User: The target is the aldehyde-activating protein from Halomonas.

Target sequence: MSNGPYMRGECQCGAVALLVTGSALAGDEKSGLIWWRQQDLQLAQGELLERDLGDRTIASCAECGQQVWMIFPGRDDIETPLALWPFD

Starting minibinder sequence: QTLRDRVRRYLRYNFPGVELIRIVERGNIYRLYFLFDGDRYMAMMPEEEAESEEVVEDRLDEFQRFIEARRRREAQ

Predicted starting complex, target first:
Amino acid sequence: MSNGPYMRGECQCGAVALLVTGSALAGDEKSGLIWWRQQDLQLAQGELLERDLGDRTIASCAECGQQVWMIFPGRDDIETPLALWPFD
Amino acid sequence: QTLRDRVRRYLRYNFPGVELIRIVERGNIYRLYFLFDGDRYMAMMPEEEAESEEVVEDRLDEFQRFIEARRRREAQ
Repeated sequence: MSNGPYMRGECQCGAVALLVTGSALAGDEKSGLIWWRQQDLQLAQGELLERDLGDRTIASCAECGQQVWMIFPGRDDIETPLALWPFD
Repeated sequence: QTLRDRVRRYLRYNFPGVELIRIVERGNIYRLYFLFDGDRYMAMMPEEEAESEEVVEDRLDEFQRFIEARRRREAQ
């Protein structure tokens, strides 16, 4: 059984929070991005505005506008900014 | 054999070109930092999972496949 979330991430204003319960697939410091399995990430708090661009969907915090994830059709990963997460 | 030694050995044989440069432990999670073709990447691994050689190898496989796929898409 899953033992609950490993990490909580928040947008800059704190209105949106995400929880992850698994290890990240990868992070890239140059682009400032980190990827998770979609099944391991959930919206825990706040409201999102989603924009479907056809080849991707972008979700942003409804309050501050910070992008919190991007999803590409046909992939099972989800891209988030590294800055959401409490890494040093 | 340390986690560092196990990871380096696995990469040398299975993913040449990816170099482990640092391991940071915070909150019972290891963060592993890698260098690949001049770029820095990171993978996460819970401390408890890092005790299993098979789990570590599976995580490294996932990490490498994801990075290689991303780089191929970026090169198109």

All structures and binding effects here are computed, not measured.

Suppose R26K is introduced into the binder. What happens to its predicted binding?

Advisor: Probably little changes. R26, on the binder's first strand, forms a salt bridge with target D88. Lysine keeps the charge but only grazes D88, and the backbone hydrogen bond between binder R40 and target E29 also goes. Neither seems essential. The starting design remains the incumbent, the best design so far and the one each edit is made on.

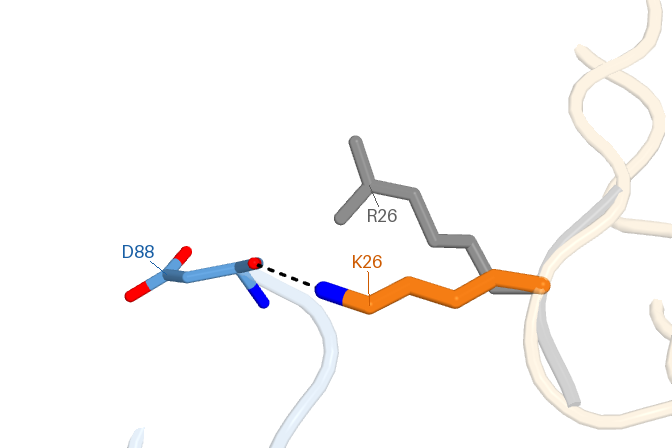
R26K beside target D88, with the old side chain in gray, the new one in orange and target residues in blue. Only one of the repeated predictions is pictured each time, with dashes for its possible hydrogen bonds; the text follows the consensus of the predictions, so the two can differ.

User: Before I put R59V on the order sheet, does it hurt predicted binding?

Advisor: Yes, binding is expected to suffer. R59, on the binder's third helix, lies close to target R37, so removing it might seem to relieve a repulsion between positive charges. Yet with valine the binder has no reliable placement on the target. The arginine's starting contacts don't explain why, and the edit is dropped.

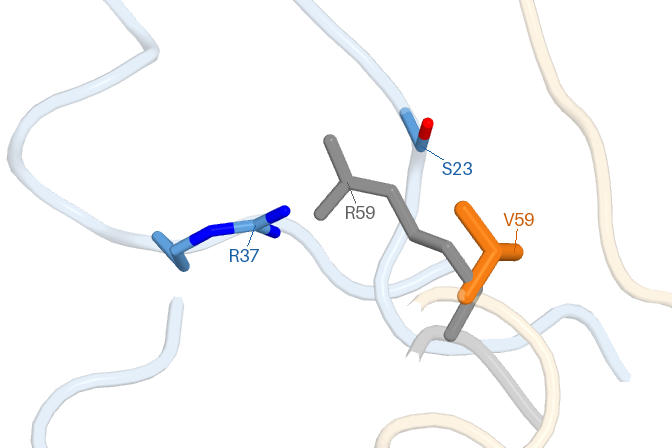
R59V with target S23 and R37.

User: Claim: the R59F variant is a better binder than the incumbent. Agree or disagree?

Advisor: Disagree; it is predicted to bind worse. Phenylalanine also removes the positive charge near target R37, and again the docking becomes uncertain. Since small and large hydrophobic replacements both lose ground, arginine's reach or polar tip may matter more than the repulsion. R59 stays.

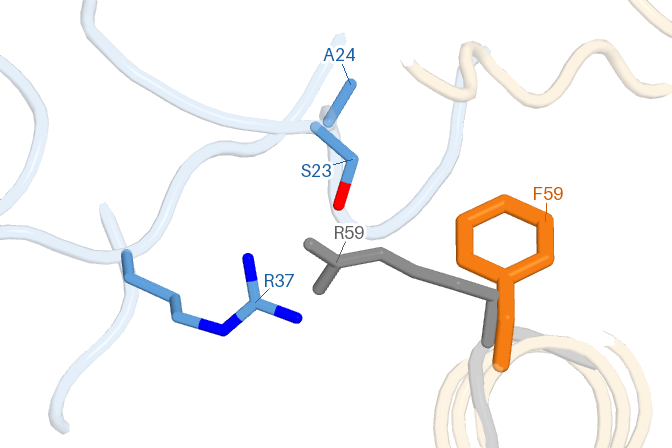
R59F with target S23, A24 and R37.

User: True or false: R22Y would boost the binder's predicted affinity.

Advisor: False; computed affinity stays level. Neither side chain at this first-strand position keeps in touch with the target. Elsewhere, binder R40 gains a salt bridge with target E29, while binder R31 loses its bridge to target D88 and binder M44 leaves target M7. These shifts bring no net benefit, so the incumbent stands.

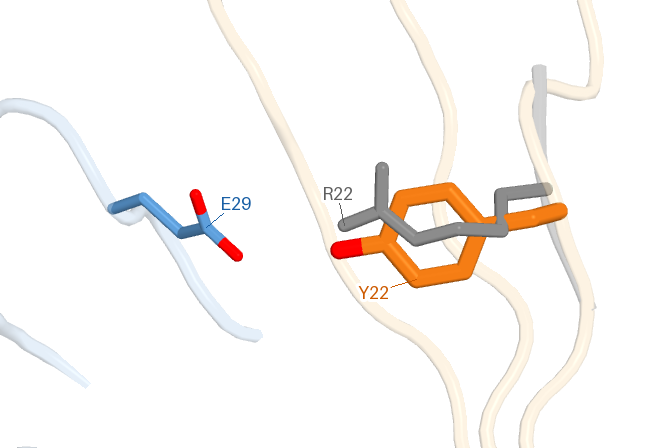
R22Y with target E29.

User: Which direction does predicted binding move with M42R?

Advisor: Sharply downward. M42, on the binder's third strand, pairs through a backbone hydrogen bond with target G27 and rests against target F87. With arginine, no convincing bound arrangement emerges. A likely reason is that a charged group is costly to bury where a greasy side chain fits. The edit is set aside.

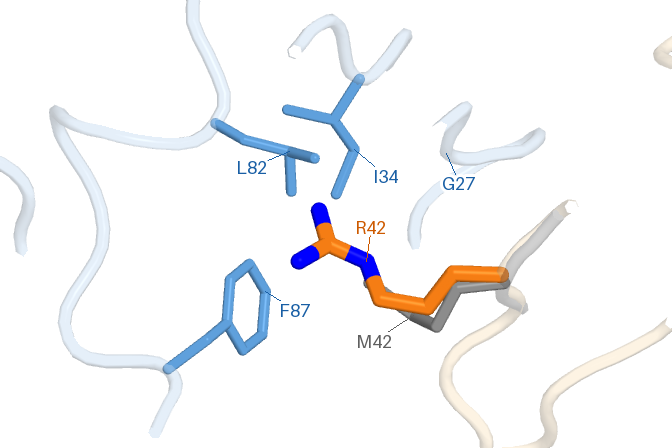
M42R, with the variant overlaid on the earlier design's pose, among target G27, I34, L82 and F87.

User: Is predicted binding diminished in the F63Y variant?

Advisor: Yes, diminished. F63, on the binder's third helix, sits against the small, nonpolar target A26. Tyrosine adds only a hydroxyl, yet the binder's position becomes doubtful. That hydroxyl may lack room or a hydrogen-bonding partner here. F63 is retained.

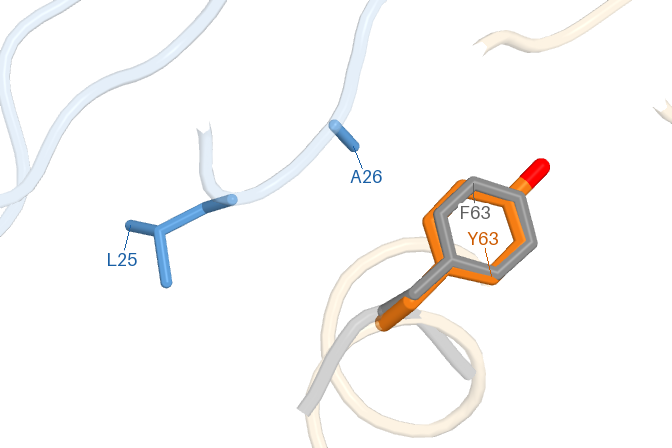
F63Y with target L25 and A26.

User: Suppose the binder takes M42F. What happens to its binding?

Advisor: It likely improves a great deal. The backbone bond to target G27 survives, and the side chain trades target F87 for G27, E29, I34 and L82. The rigid, nonpolar ring plausibly fills this patch better than flexible methionine. Binder Y33 also gains a hydrogen bond to target E29.

There are losses too: binder D39's salt bridge with target K30, binder R40's backbone bond with target E29, and binder M44's contact with target M7. They appear affordable, and this variant becomes the incumbent.

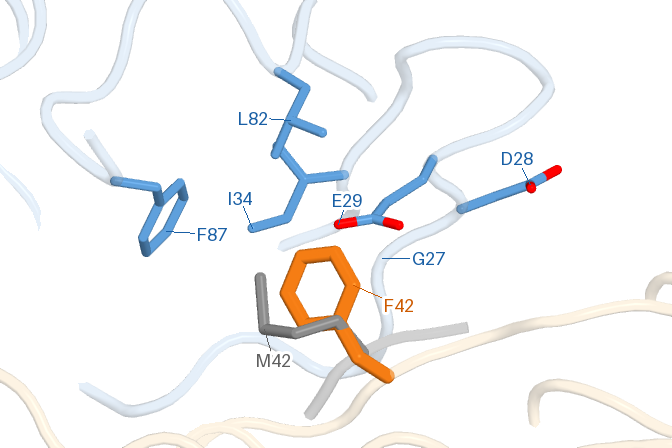
M42F among target G27, D28, E29, I34, L82 and F87.

User: Before I order Y33W, does it hurt binding to the target?

Advisor: Yes, the prediction is weaker binding. Y33, on the binder's second strand, both touches and hydrogen-bonds to target E29. Tryptophan keeps the touch but loses the bond, and binder F42 loses its own contact with E29. Those losses may outweigh the salt bridge that binder R70 regains with target D28. Y33 stays.

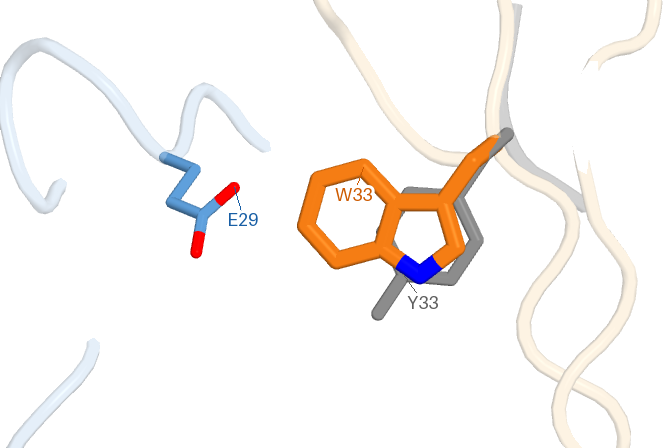
Y33W beside target E29.

User: Claim: the F42Y variant binds better than the incumbent. Agree or disagree?

Advisor: Disagree; it is modelled as binding far worse. Binder F42 nestles against target G27, E29, I34 and L82, whereas tyrosine leaves the complex without a dependable arrangement. Together with the arginine result, this suggests a site that accepts nonpolar side chains and resists a polar tip, even on the same ring. F42 is kept.

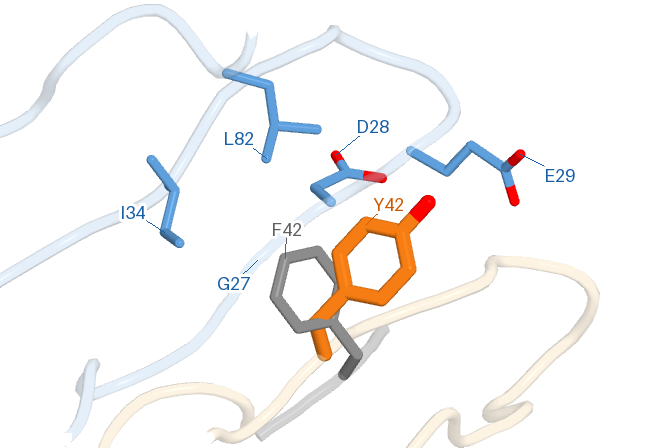
F42Y among target G27, D28, E29, I34 and L82.

User: True or false: R6F would raise the expected affinity.

Advisor: False; expected affinity holds steady. Position 6 is on the binder's first helix, away from the target, and neither arginine nor phenylalanine makes a lasting contact. The incumbent is unchanged.

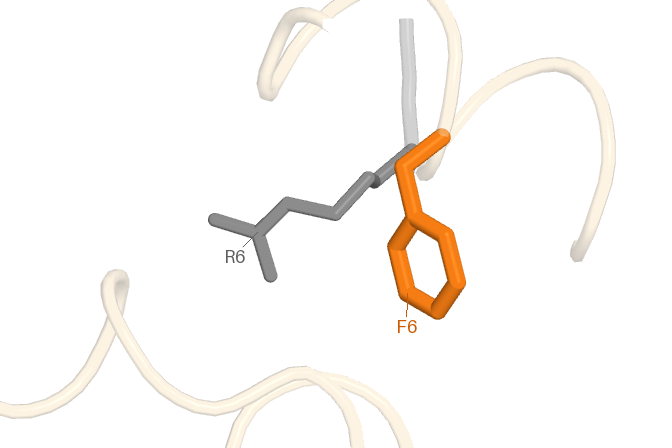
R6F, with no target residue near enough to be drawn.

User: Which way does computed binding move with R59Y?

Advisor: Steeply downward. In the present incumbent, binder R59 hydrogen-bonds to the backbone of target A24 and L25 and leans on L25, while still lying near target R37. Tyrosine gives all this up for a contact with target S23. Arginine's long reach and hydrogen-bond donors may be worth the nearby like charge. That would also fit the valine and phenylalanine results, although these bonds are not evident in the starting design. R59 remains.

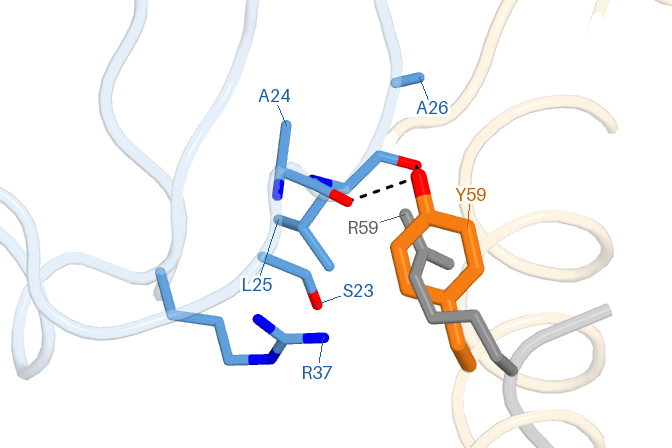
R59Y with target S23, A24, L25, A26 and R37.

User: Is binding expected to be diminished in the R70Y variant?

Advisor: No; it is predicted to be enhanced. Binder R70, on the third helix, lies against target W35, and its original salt bridge with target D28 is absent in the incumbent. Tyrosine meets the same W35, so no new partner explains the gain. An aromatic ring may simply fit the tryptophan better than a flexible, charged chain. R70Y joins M42F in the new incumbent.

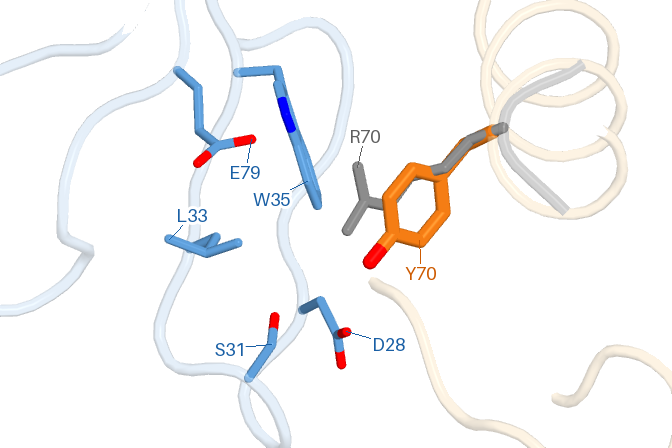
R70Y with target D28, S31, L33, W35 and E79.

User: Suppose R26K goes into this incumbent. What happens to binding?

Advisor: Probably little change at all. Binder R26 now rests against target D88 without a salt bridge, and lysine only brushes target P86, F87 and D88. This edge of the interface seems indifferent to which positive residue it meets, and the edit is not carried forward.

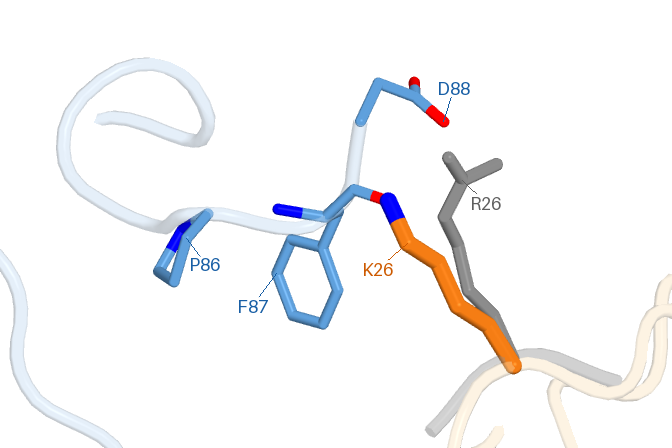
R26K beside target P86, F87 and D88.

User: Before F66I goes on the order sheet, does it hurt predicted binding?

Advisor: No, it is expected to help greatly. At this third-helix position, isoleucine meets the same target residues as phenylalanine: L25, A26, W35 and D77. The differences lie elsewhere. Binder M44 gains a backbone hydrogen bond with target A24, binder P46 reaches target S23, and binder Y70 hydrogen-bonds to target S31. Meanwhile binder Y33 loses its bond and close contact with target E29, and binder F42 leaves target L82.

The smaller, branched side chain may let the binder settle into a better fit and extend its strand pairing. This variant is the new incumbent.

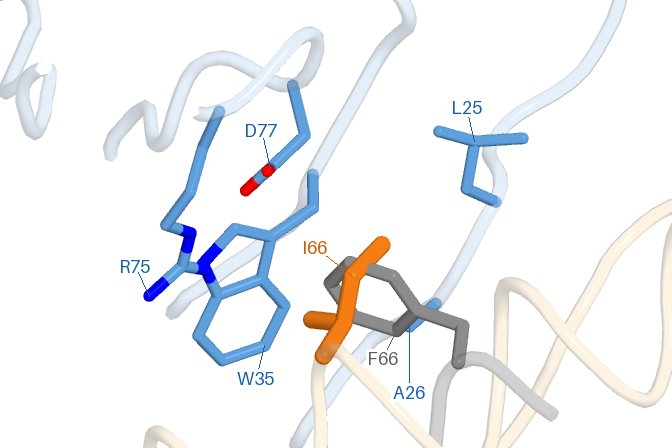
F66I among target L25, A26, W35, R75 and D77.

User: Claim: the Y70W variant is a better binder than the incumbent. Agree or disagree?

Advisor: Disagree; the two are predicted to be about equal. Binder Y70 hydrogen-bonds to target S31 and lies against target L33 and W35. Tryptophan touches all of these and makes its hydrogen bond to target D28 instead. Either aromatic residue with a polar group seems to serve, so Y70 stays.

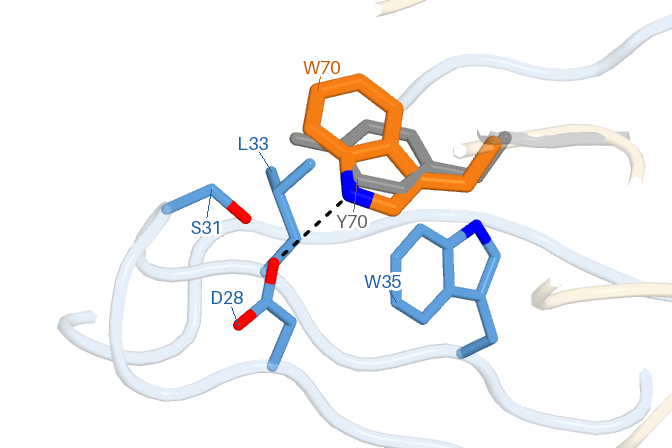
Y70W with target D28, S31, L33 and W35.

User: True or false: R65E would boost the modelled affinity.

Advisor: False; modelled affinity stays level. R65, on the binder's third helix, has no persistent partner on the target. Glutamate could in principle pair with target R75, but it only skims that residue, with no salt bridge. The edit is not adopted.

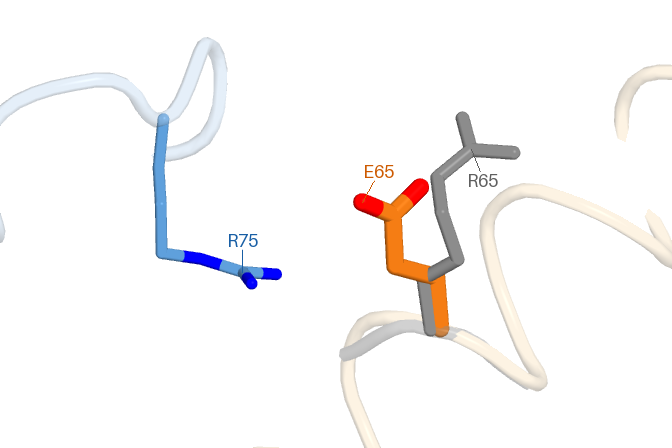
R65E beside target R75.

User: Which direction does predicted binding move with Y33Q?

Advisor: Nowhere; it stays flat. Since F66I, binder Y33 has only a glancing contact with target E29. Glutamine makes no regular contact with the target, but there is apparently little left to lose. The incumbent holds.

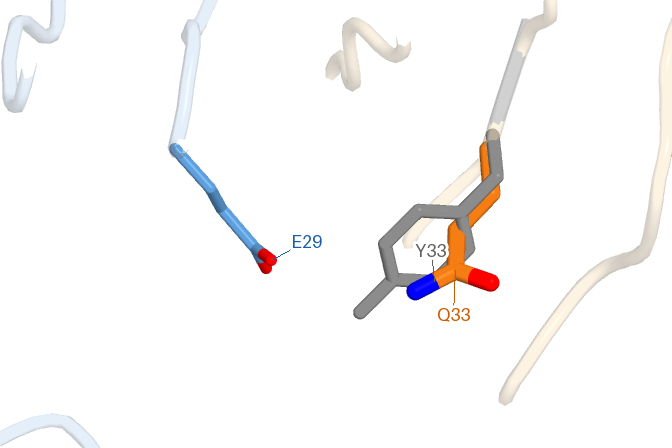
Y33Q with target E29.

User: Is predicted binding diminished if Y33W is made on this incumbent?

Advisor: No, it is undiminished, though no better. Tryptophan sits more firmly against target E29 than the tyrosine does. The same edit weakens predicted binding when binder Y33 has a hydrogen bond to give up, and here that bond is already gone. An edit's cost thus appears to depend on the rest of the design. Y33 is kept.

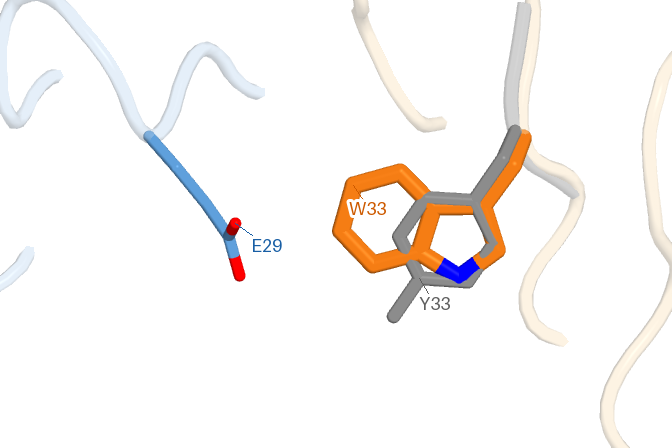
Y33W next to target E29.

User: Which design is best overall?

Advisor: The one carrying M42F/F66I/R70Y. It is predicted to bind far better than the starting design, with a confidently modelled interface.

Final sequence: QTLRDRVRRYLRYNFPGVELIRIVERGNIYRLYFLFDGDRYFAMMPEEEAESEEVVEDRLDEFQRIIEAYRRREAQ

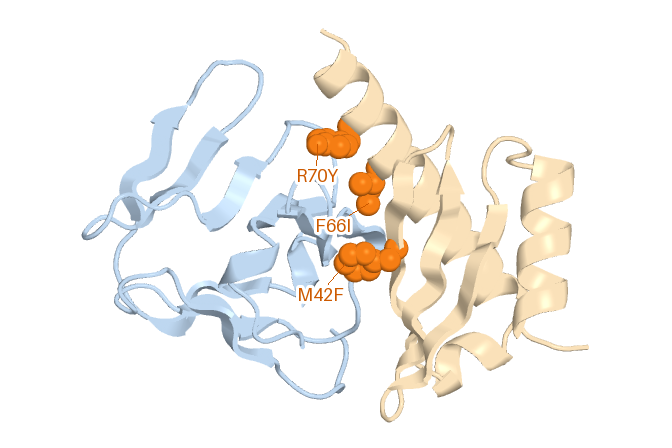
The whole final complex, with the target in pale blue, the binder in pale orange and side chains that differ from the start as orange spheres.

User: What does this target want from a binder?

Advisor: The predictions favor a binder strand paired with the target's backbone, beside a helix that covers target L25, A26 and W35. On the strand, binder F42 and M44 make backbone hydrogen bonds to target G27 and A24. Position 42 does best with a nonpolar ring, which reaches target I34.

On the helix, the predictions favor phenylalanine over tyrosine at 63, against target A26, and compact isoleucine over phenylalanine at 66. Position 70 suits tyrosine or tryptophan, lying against target L33 and W35 with a hydrogen bond nearby. Arginine is preferred at 59 despite the neighboring target R37. Binder E62 and R73 form salt bridges with target R37 and E79, but no variant tests their worth.

The edits to avoid, by these predictions, are arginine or tyrosine at 42, an added hydroxyl at 63, and valine or an aromatic ring in place of R59. The edits at binder positions 6, 22, 26 and 65 make little difference, and position 33 seems to matter only while it hydrogen-bonds to target E29.